# Reshaping a Nanobody Against Toxin

The target was Toxin: MIKFEFDENKSRSNLEKHGIDFHTAQGLWNDSDLIEIPANTSDEPRYLVVGLLNGKHWSGVITYRGTNIRIISVRRSRKAEVSLYESA

The starting nanobody, numbered sequentially along its chain, was: QVQLVESVGGLVQPGDSLRLSCAASGPRQILLAMAWFRQVPGKEREFVSHISVGGDTKYADSVEGRFTISRDSAKRTVYLQMNTLAPEDTAAYYCAASRQGVDDYSGADQYASWGQGTLVTVSS

Co-folded model of the target and the binder:
């Protein structure tokens, strides 16, 4: 089982701002075509994941804690991100 | 099915170094952990080293300080740098991987994918 971590307050604010909480966003990891792109960071490495969930493309910012996935933010994918997902 | 292929091992002398690699191929699913185990004929498979996708490393006491595990996530490859090899390190070395969270990094049952093994012989 994949284990997730996140700040519950950030999950609630993400729902208000972007229309998805981090509990629901975990479903992105059921997408076998999910892609991961390294992101620029100054300290802890971060990654942008792009996938399909409920017929929509979502982009998540994550980091890894051991074998756990920490979700930092999730939003609808931008056009360029969808293009990367579809070309992969 | 993720497939794991180890590099060719070798015959070396005590005190020598050897670097093993293991490349994952097949579906692009993310591997959350990779590990090395080894087995001497007639004995149980023994944990050697573990690396998580987050970069955390663990080692068996018998190899700590001499062996170093590393990972290149862009290539889906794990490495084992083995320094100061001794006859007691003679074994078949197996690469292993997990797509799930790992609670007991030293437990072979935590890893669903395995390589074919590669023989390392340290002459006496």
């Amino acid at each position: 089982m994949i284990k997730f971590e996140f700040d519950e307050n950030k999950s609630r604010s993400n729902l208000e701002k972007h229309g998805i909480d981090f509990h629901t966003a975990q479903g992105l990891w059921n997408d076998s075509d999910l892609i991961e792109i390294p992101a620029n960071t100054s300290d802890e490495p971060r990654y942008l994941v792009v996938g399909l969930l409920n017929g929509k493309h979502w982009s998540g910012v994550i980091t890894y804690r051991g074998t756990n996935i920490r979700i930092i933010s999730v939003r609808r994918s931008r056009k360029a991100e969808v293009s990367l997902y579809e070309s992969a | 099915q993720v497939q794991l292929v180890e590099s060719v091992g070798g015959l070396v002398q005590p005190g020598d170094s050897l670097r093993l690699s293991c490349a994952a191929s097949g579906p692009r699913q993310i591997l959350l952990a990779m590990a090395w185990f080894r087995q001497v004929p007639g004995k149980e498979r023994e944990f050697v080293s573990h690396i998580s996708v987050g970069g955390d490393t663990k080692y068996a006491d018998s190899v700590e300080g001499r062996f170093t595990i590393s990972r290149d996530s862009a290539k889906r490859t794990v490495y084992l740098q083995m320094n100061t090899l001794a006859p007691e390190d003679t074994a078949a070395y197996y690469c292993a991987a997990s797509r799930q969270g790992v609670d007991d990094y030293s437990g072979a049952d935590q890893y669903a994918s395995w390589g074919q093994g590669t023989l390392v012989t340290v002459s006496s």

Every structure and binding outcome here came from computation, not from experiment.

## CDR1 and CDR3 near the target's N-terminus

The first candidate changed the binder's isoleucine 30 to phenylalanine and arginine 99 to lysine. Ile30 had grazed target Glu36 and Tyr64, and Arg99 target Ile2. The pair was predicted to weaken binding sharply, leaving the starting nanobody as the baseline. No reliable pose emerged, and such light contacts did not explain the loss.

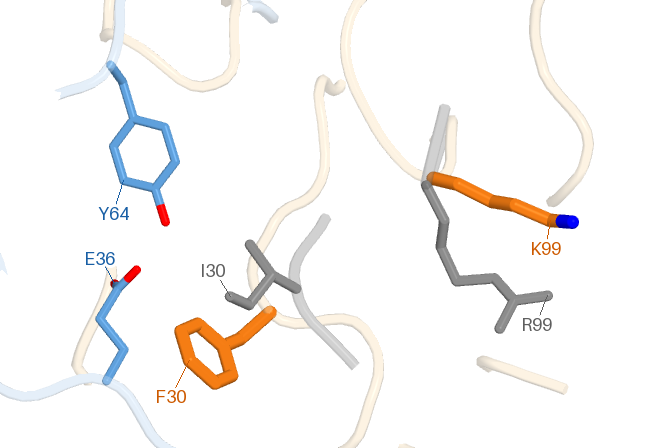
Isoleucine 30 to phenylalanine and arginine 99 to lysine, overlaid on the baseline pose, with old side chains gray, new ones orange, and target Glu36 and Tyr64 blue. The close-ups each come from a single predicted structure, whose polar contacts are dashed; some don't hold up in repeat predictions, and the text doesn't count them.

Next came leucine 32 to phenylalanine and glutamine 100 to lysine. Leu32 had rested against target Ile2, while Gln100 hydrogen-bonded to the backbone of target Met1 and Ile2. This was a far poorer predicted binder. Its placement was uncertain; perhaps lysine's positive charge suited the target's amino terminus badly.

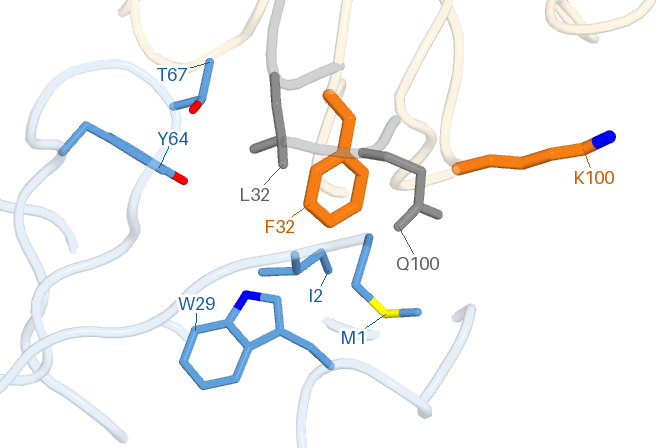
Leucine 32 to phenylalanine and glutamine 100 to lysine, with target Met1 and Ile2.

## CDR2 at target Gly66, and the surrounding loops

Arginine 28 to isoleucine was paired with serine 52 to leucine. Arg28 had touched target Ala88, and Ser52 had hydrogen-bonded to the backbone of target Gly66. The candidate came out far behind in the prediction. It lacked a dependable pose, possibly because leucine needed more room than serine.

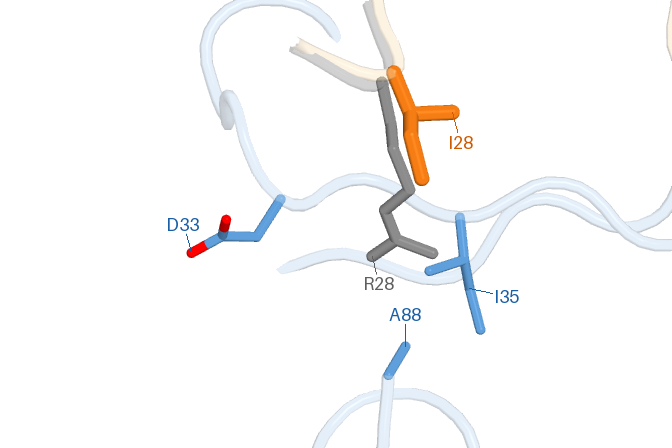
Arginine 28 to isoleucine, overlaid near target Asp33, Ile35 and Ala88.

Another candidate combined leucine 32 to phenylalanine, at the contact with target Ile2, and glycine 54 to proline, at a backbone hydrogen bond with target Gly66. It was computed to be strongly unfavorable. The complex was unresolved, and proline, with its constrained backbone and missing amide hydrogen, may have disrupted that bond.

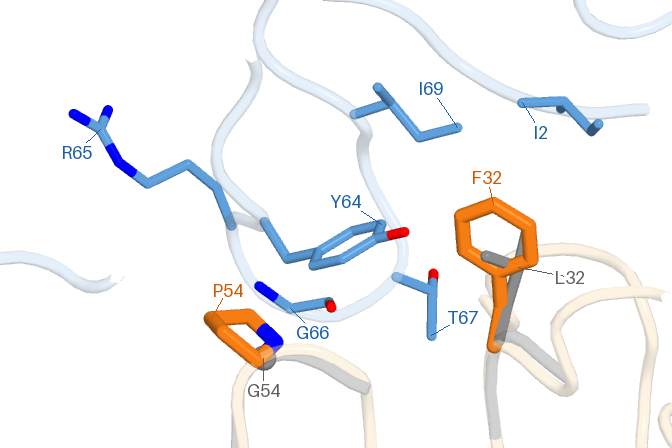
Leucine 32 to phenylalanine and glycine 54 to proline, overlaid near target Ile2 and Gly66.

Then came arginine 28 to tyrosine and aspartate 103 to isoleucine. Arg28 had leaned on target Ala88, while Asp103 formed a salt bridge with target Lys3. These replacements were predicted to diminish binding greatly. New contacts could not be assigned, but uncharged isoleucine could not have kept the bridge.

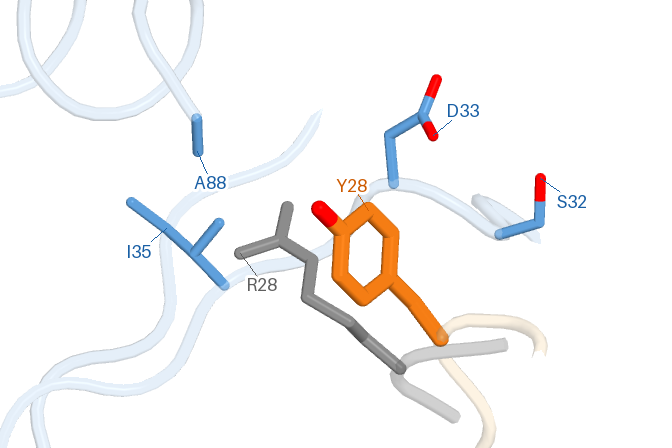
Arginine 28 to tyrosine, overlaid near target Asp33 and Ala88.

Within CDR2, valine 53 to histidine accompanied glycine 54 to glutamate. Val53 had lain against target Tyr64, beside Gly54's bond to target Gly66. The result was a much poorer predicted binder, with no settled pose. Two larger, polar residues may have hindered the close approach of the backbones.

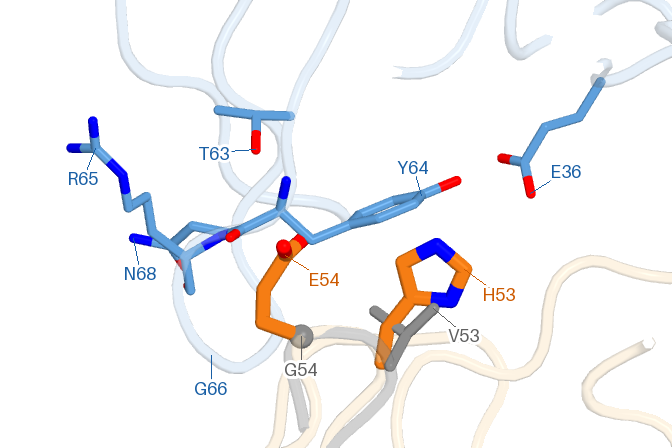
Valine 53 to histidine and glycine 54 to glutamate, overlaid near target Tyr64 and Gly66.

The next replacements were isoleucine 30 to valine and aspartate 56 to asparagine. Ile30 had brushed target Glu36 and Tyr64, and Asp56 had hydrogen-bonded to the backbone of target Gly66. In the prediction, the pair came out far behind. No trustworthy pose remained, and the old contacts offered little explanation for such sensitivity to conservative changes.

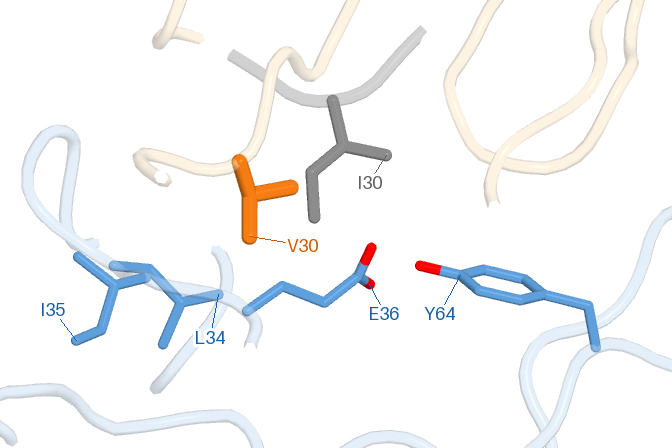
Isoleucine 30 to valine, with target Leu34, Glu36 and Tyr64.

## CDR3 at the target's Met1, Lys3 and Thr67

Leucine 32 to isoleucine came with aspartate 103 to glycine, altering the residues that met target Ile2 and Lys3, respectively. The combination was computed to be highly unfavorable. The binder could not be placed reliably; glycine removed the salt bridge's negative partner and may also have loosened CDR3.

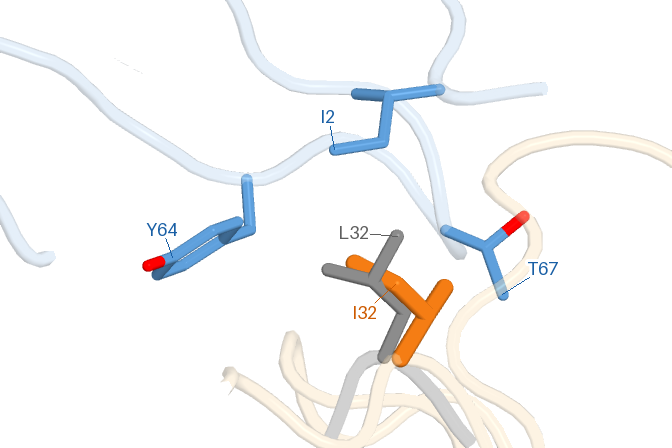
Leucine 32 to isoleucine, overlaid near target Ile2, Tyr64 and Thr67.

The following candidate changed arginine 28 to glutamate and valine 102 to glutamate. Arg28 had contacted target Ala88, and Val102's backbone had hydrogen-bonded to target Thr67. Binding was predicted to weaken severely, and no clear arrangement emerged. Glutamate at position 28 might have been repelled by target Asp33 nearby.

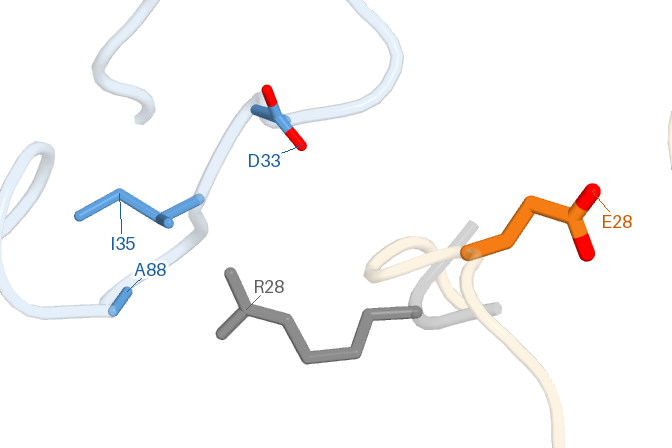
Arginine 28 to glutamate, overlaid near target Asp33 and Ala88.

Valine 53 to tyrosine was tried with glycine 101 to phenylalanine. Val53 had met target Tyr64, while Gly101 shared a backbone hydrogen bond with target Met1. This made a far poorer predicted binder. Its pose was doubtful, and either aromatic ring could have crowded the interface.

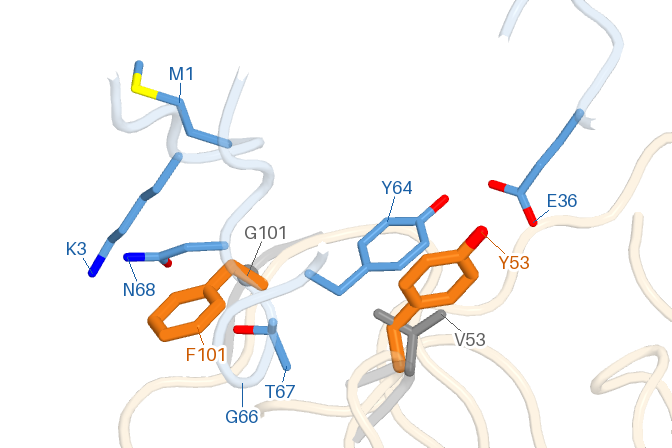
Valine 53 to tyrosine and glycine 101 to phenylalanine, overlaid near target Met1 and Tyr64.

Next were arginine 28 to glycine, beside target Ala88, and aspartate 103 to glutamate, at the bridge to target Lys3. Together they were predicted to diminish binding steeply, leaving no credible pose. The negative charge survived, so its longer reach or the missing arginine side chain may have mattered.

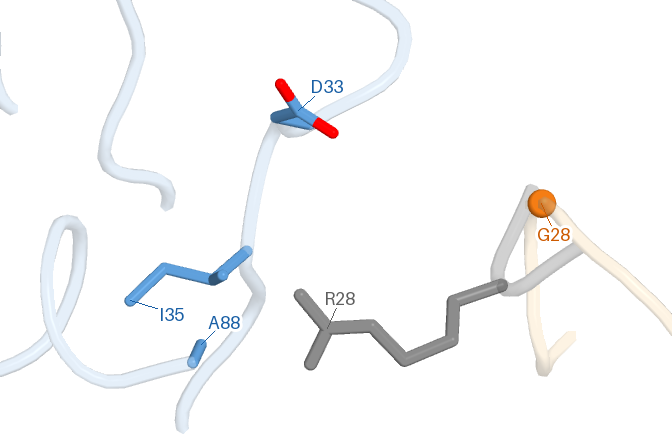
Arginine 28 to glycine, overlaid near target Asp33, Ile35 and Ala88.

Leucine 32 to serine then joined glycine 101 to leucine. The old residues had touched target Ile2 and bonded to target Met1, respectively. This candidate came out a long way behind in the prediction. Its contacts were indeterminate, but serine plausibly gave up hydrophobic packing while leucine crowded CDR3.

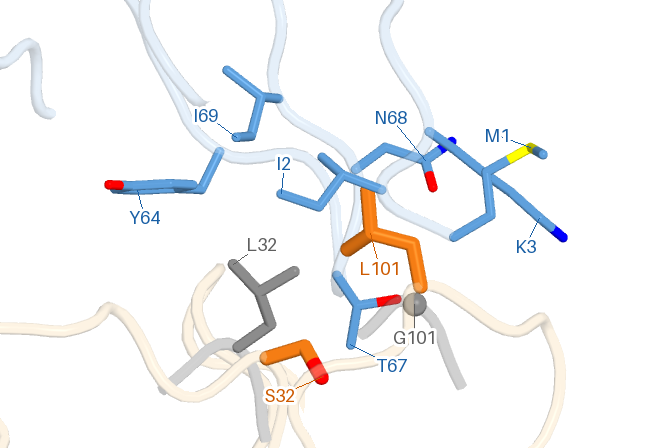
Glycine 101 to leucine and leucine 32 to serine, overlaid near target Met1, Ile2 and Lys3.

Valine 53 to isoleucine was tried with glutamine 100 to glutamate. Val53 had met target Tyr64, and Gln100 had bonded to the backbone of target Met1 and Ile2. The pair was predicted to strengthen binding, and both replacements entered the baseline.

Ile53 still rested on target Tyr64. Glu100 kept the packing and hydrogen bond with target Met1 but lost the bond to Ile2, while binder Arg28 gained one to the backbone of target Ala88. Isoleucine may have filled its space better, or glutamate may have complemented the positive amino terminus; neither was tested alone.

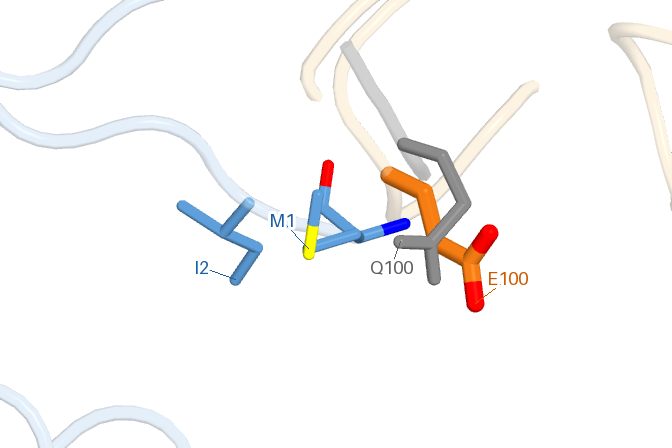
Glutamine 100 to glutamate, with target Met1 and Ile2.

## The target's loops around Asp33 and Gly66

On that baseline came arginine 28 to proline and serine 52 to arginine. Arg28 had bonded to the backbone of target Asp33 and Ala88 and touched Ile35, while Ser52 bonded to target Gly66. The change was computed to be very unfavorable. No convincing pose appeared; proline probably lacked arginine's reach, and position 52 may have been overfilled.

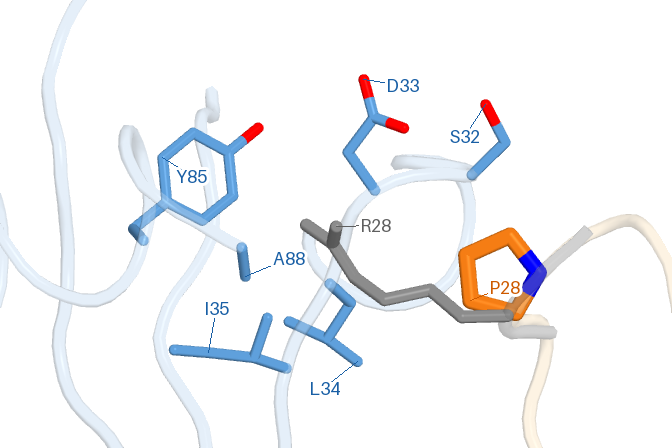
Arginine 28 to proline, overlaid near target Asp33, Ile35 and Ala88.

Isoleucine 53 to tyrosine and glycine 101 to tyrosine revisited the contacts with target Tyr64 and Met1. Predicted binding weakened greatly. The binder again had no assured placement, consistent with too little room for a ring at one or both sites.

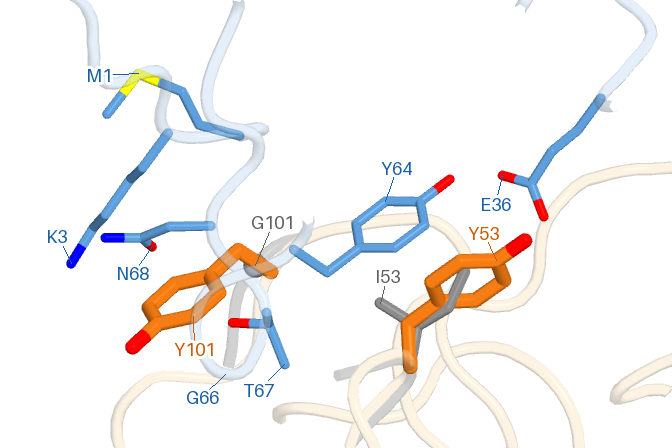
Isoleucine 53 to tyrosine and glycine 101 to tyrosine, overlaid near target Met1 and Tyr64.

Arginine 28 to lysine accompanied serine 52 to tyrosine. Arg28 had spanned target Asp33, Ile35 and Ala88, and Ser52 had sat against target Gly66. The candidate came out far behind in the prediction, its pose uncertain. Lysine kept the charge, so the lost guanidinium group or tyrosine's bulk may have been responsible.

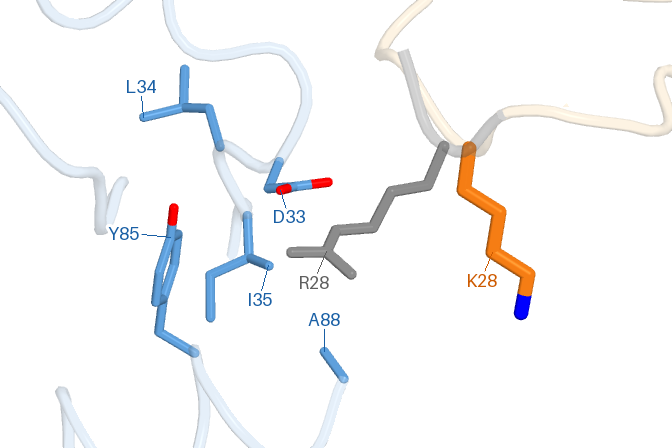
Arginine 28 to lysine, overlaid near target Asp33, Ile35 and Ala88.

Serine 52 to alanine accompanied glycine 101 to serine. The old residues had hydrogen-bonded to the backbone of target Gly66 and Met1, respectively. This pair was predicted to boost binding and became the baseline.

Ala52 lost its hydrogen bond but stayed against target Gly66. Ser101 kept the bond to target Met1 and nestled against target Ile2, Lys3 and Thr67, adding hydrogen bonds to the backbone of Lys3 and Thr67 and to target Asn68. Its small hydroxyl-bearing side chain plausibly suited this polar niche, though its effect was not separated from alanine's.

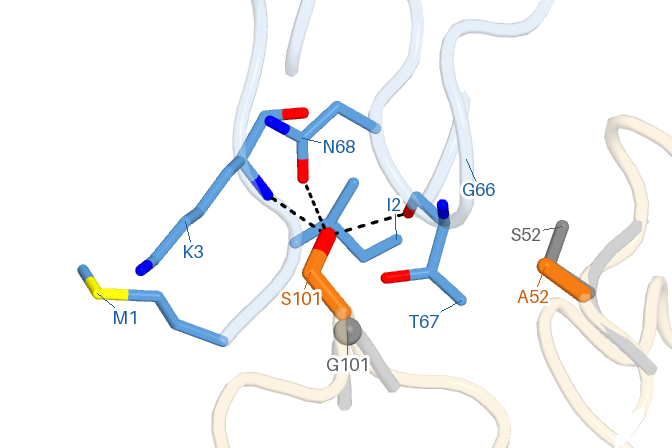
Glycine 101 to serine and serine 52 to alanine, with target Met1, Lys3, Gly66, Thr67 and Asn68.

## The whole interface

The best design carried Ala52, Ile53, Glu100 and Ser101, and was a far better predicted binder than the start: QVQLVESVGGLVQPGDSLRLSCAASGPRQILLAMAWFRQVPGKEREFVSHIAIGGDTKYADSVEGRFTISRDSAKRTVYLQMNTLAPEDTAAYYCAASRESVDDYSGADQYASWGQGTLVTVSS

Its confidently modelled interface also placed binder Ile30 against target Leu34. Framework Lys75 formed a salt bridge with target Glu36 and a hydrogen bond with target Tyr47.

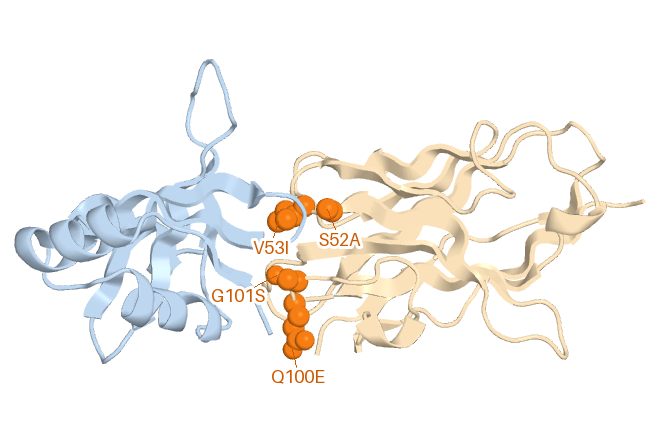
The final complex, with the target pale blue, the binder pale orange and the replaced side chains as orange spheres.

In CDR3, the predictions favored glutamate at 100 beside target Met1, a small polar residue at 101, the backbone of 102 against target Thr67, and aspartate at 103 facing target Lys3. In CDR2, they favored a small residue at 52 and glycine at 54 against target Gly66, with a branched aliphatic side chain at 53 on target Tyr64. In CDR1, they favored keeping Arg28 by target Asp33 and Ala88, and Leu32 on target Ile2 and Ile69.

Because replacements always came in pairs, the cautions remained inferences. The predictions disfavored bulk at 52 or 101, rings at 53, and giving up Arg28, Leu32, Gly54 or Asp103.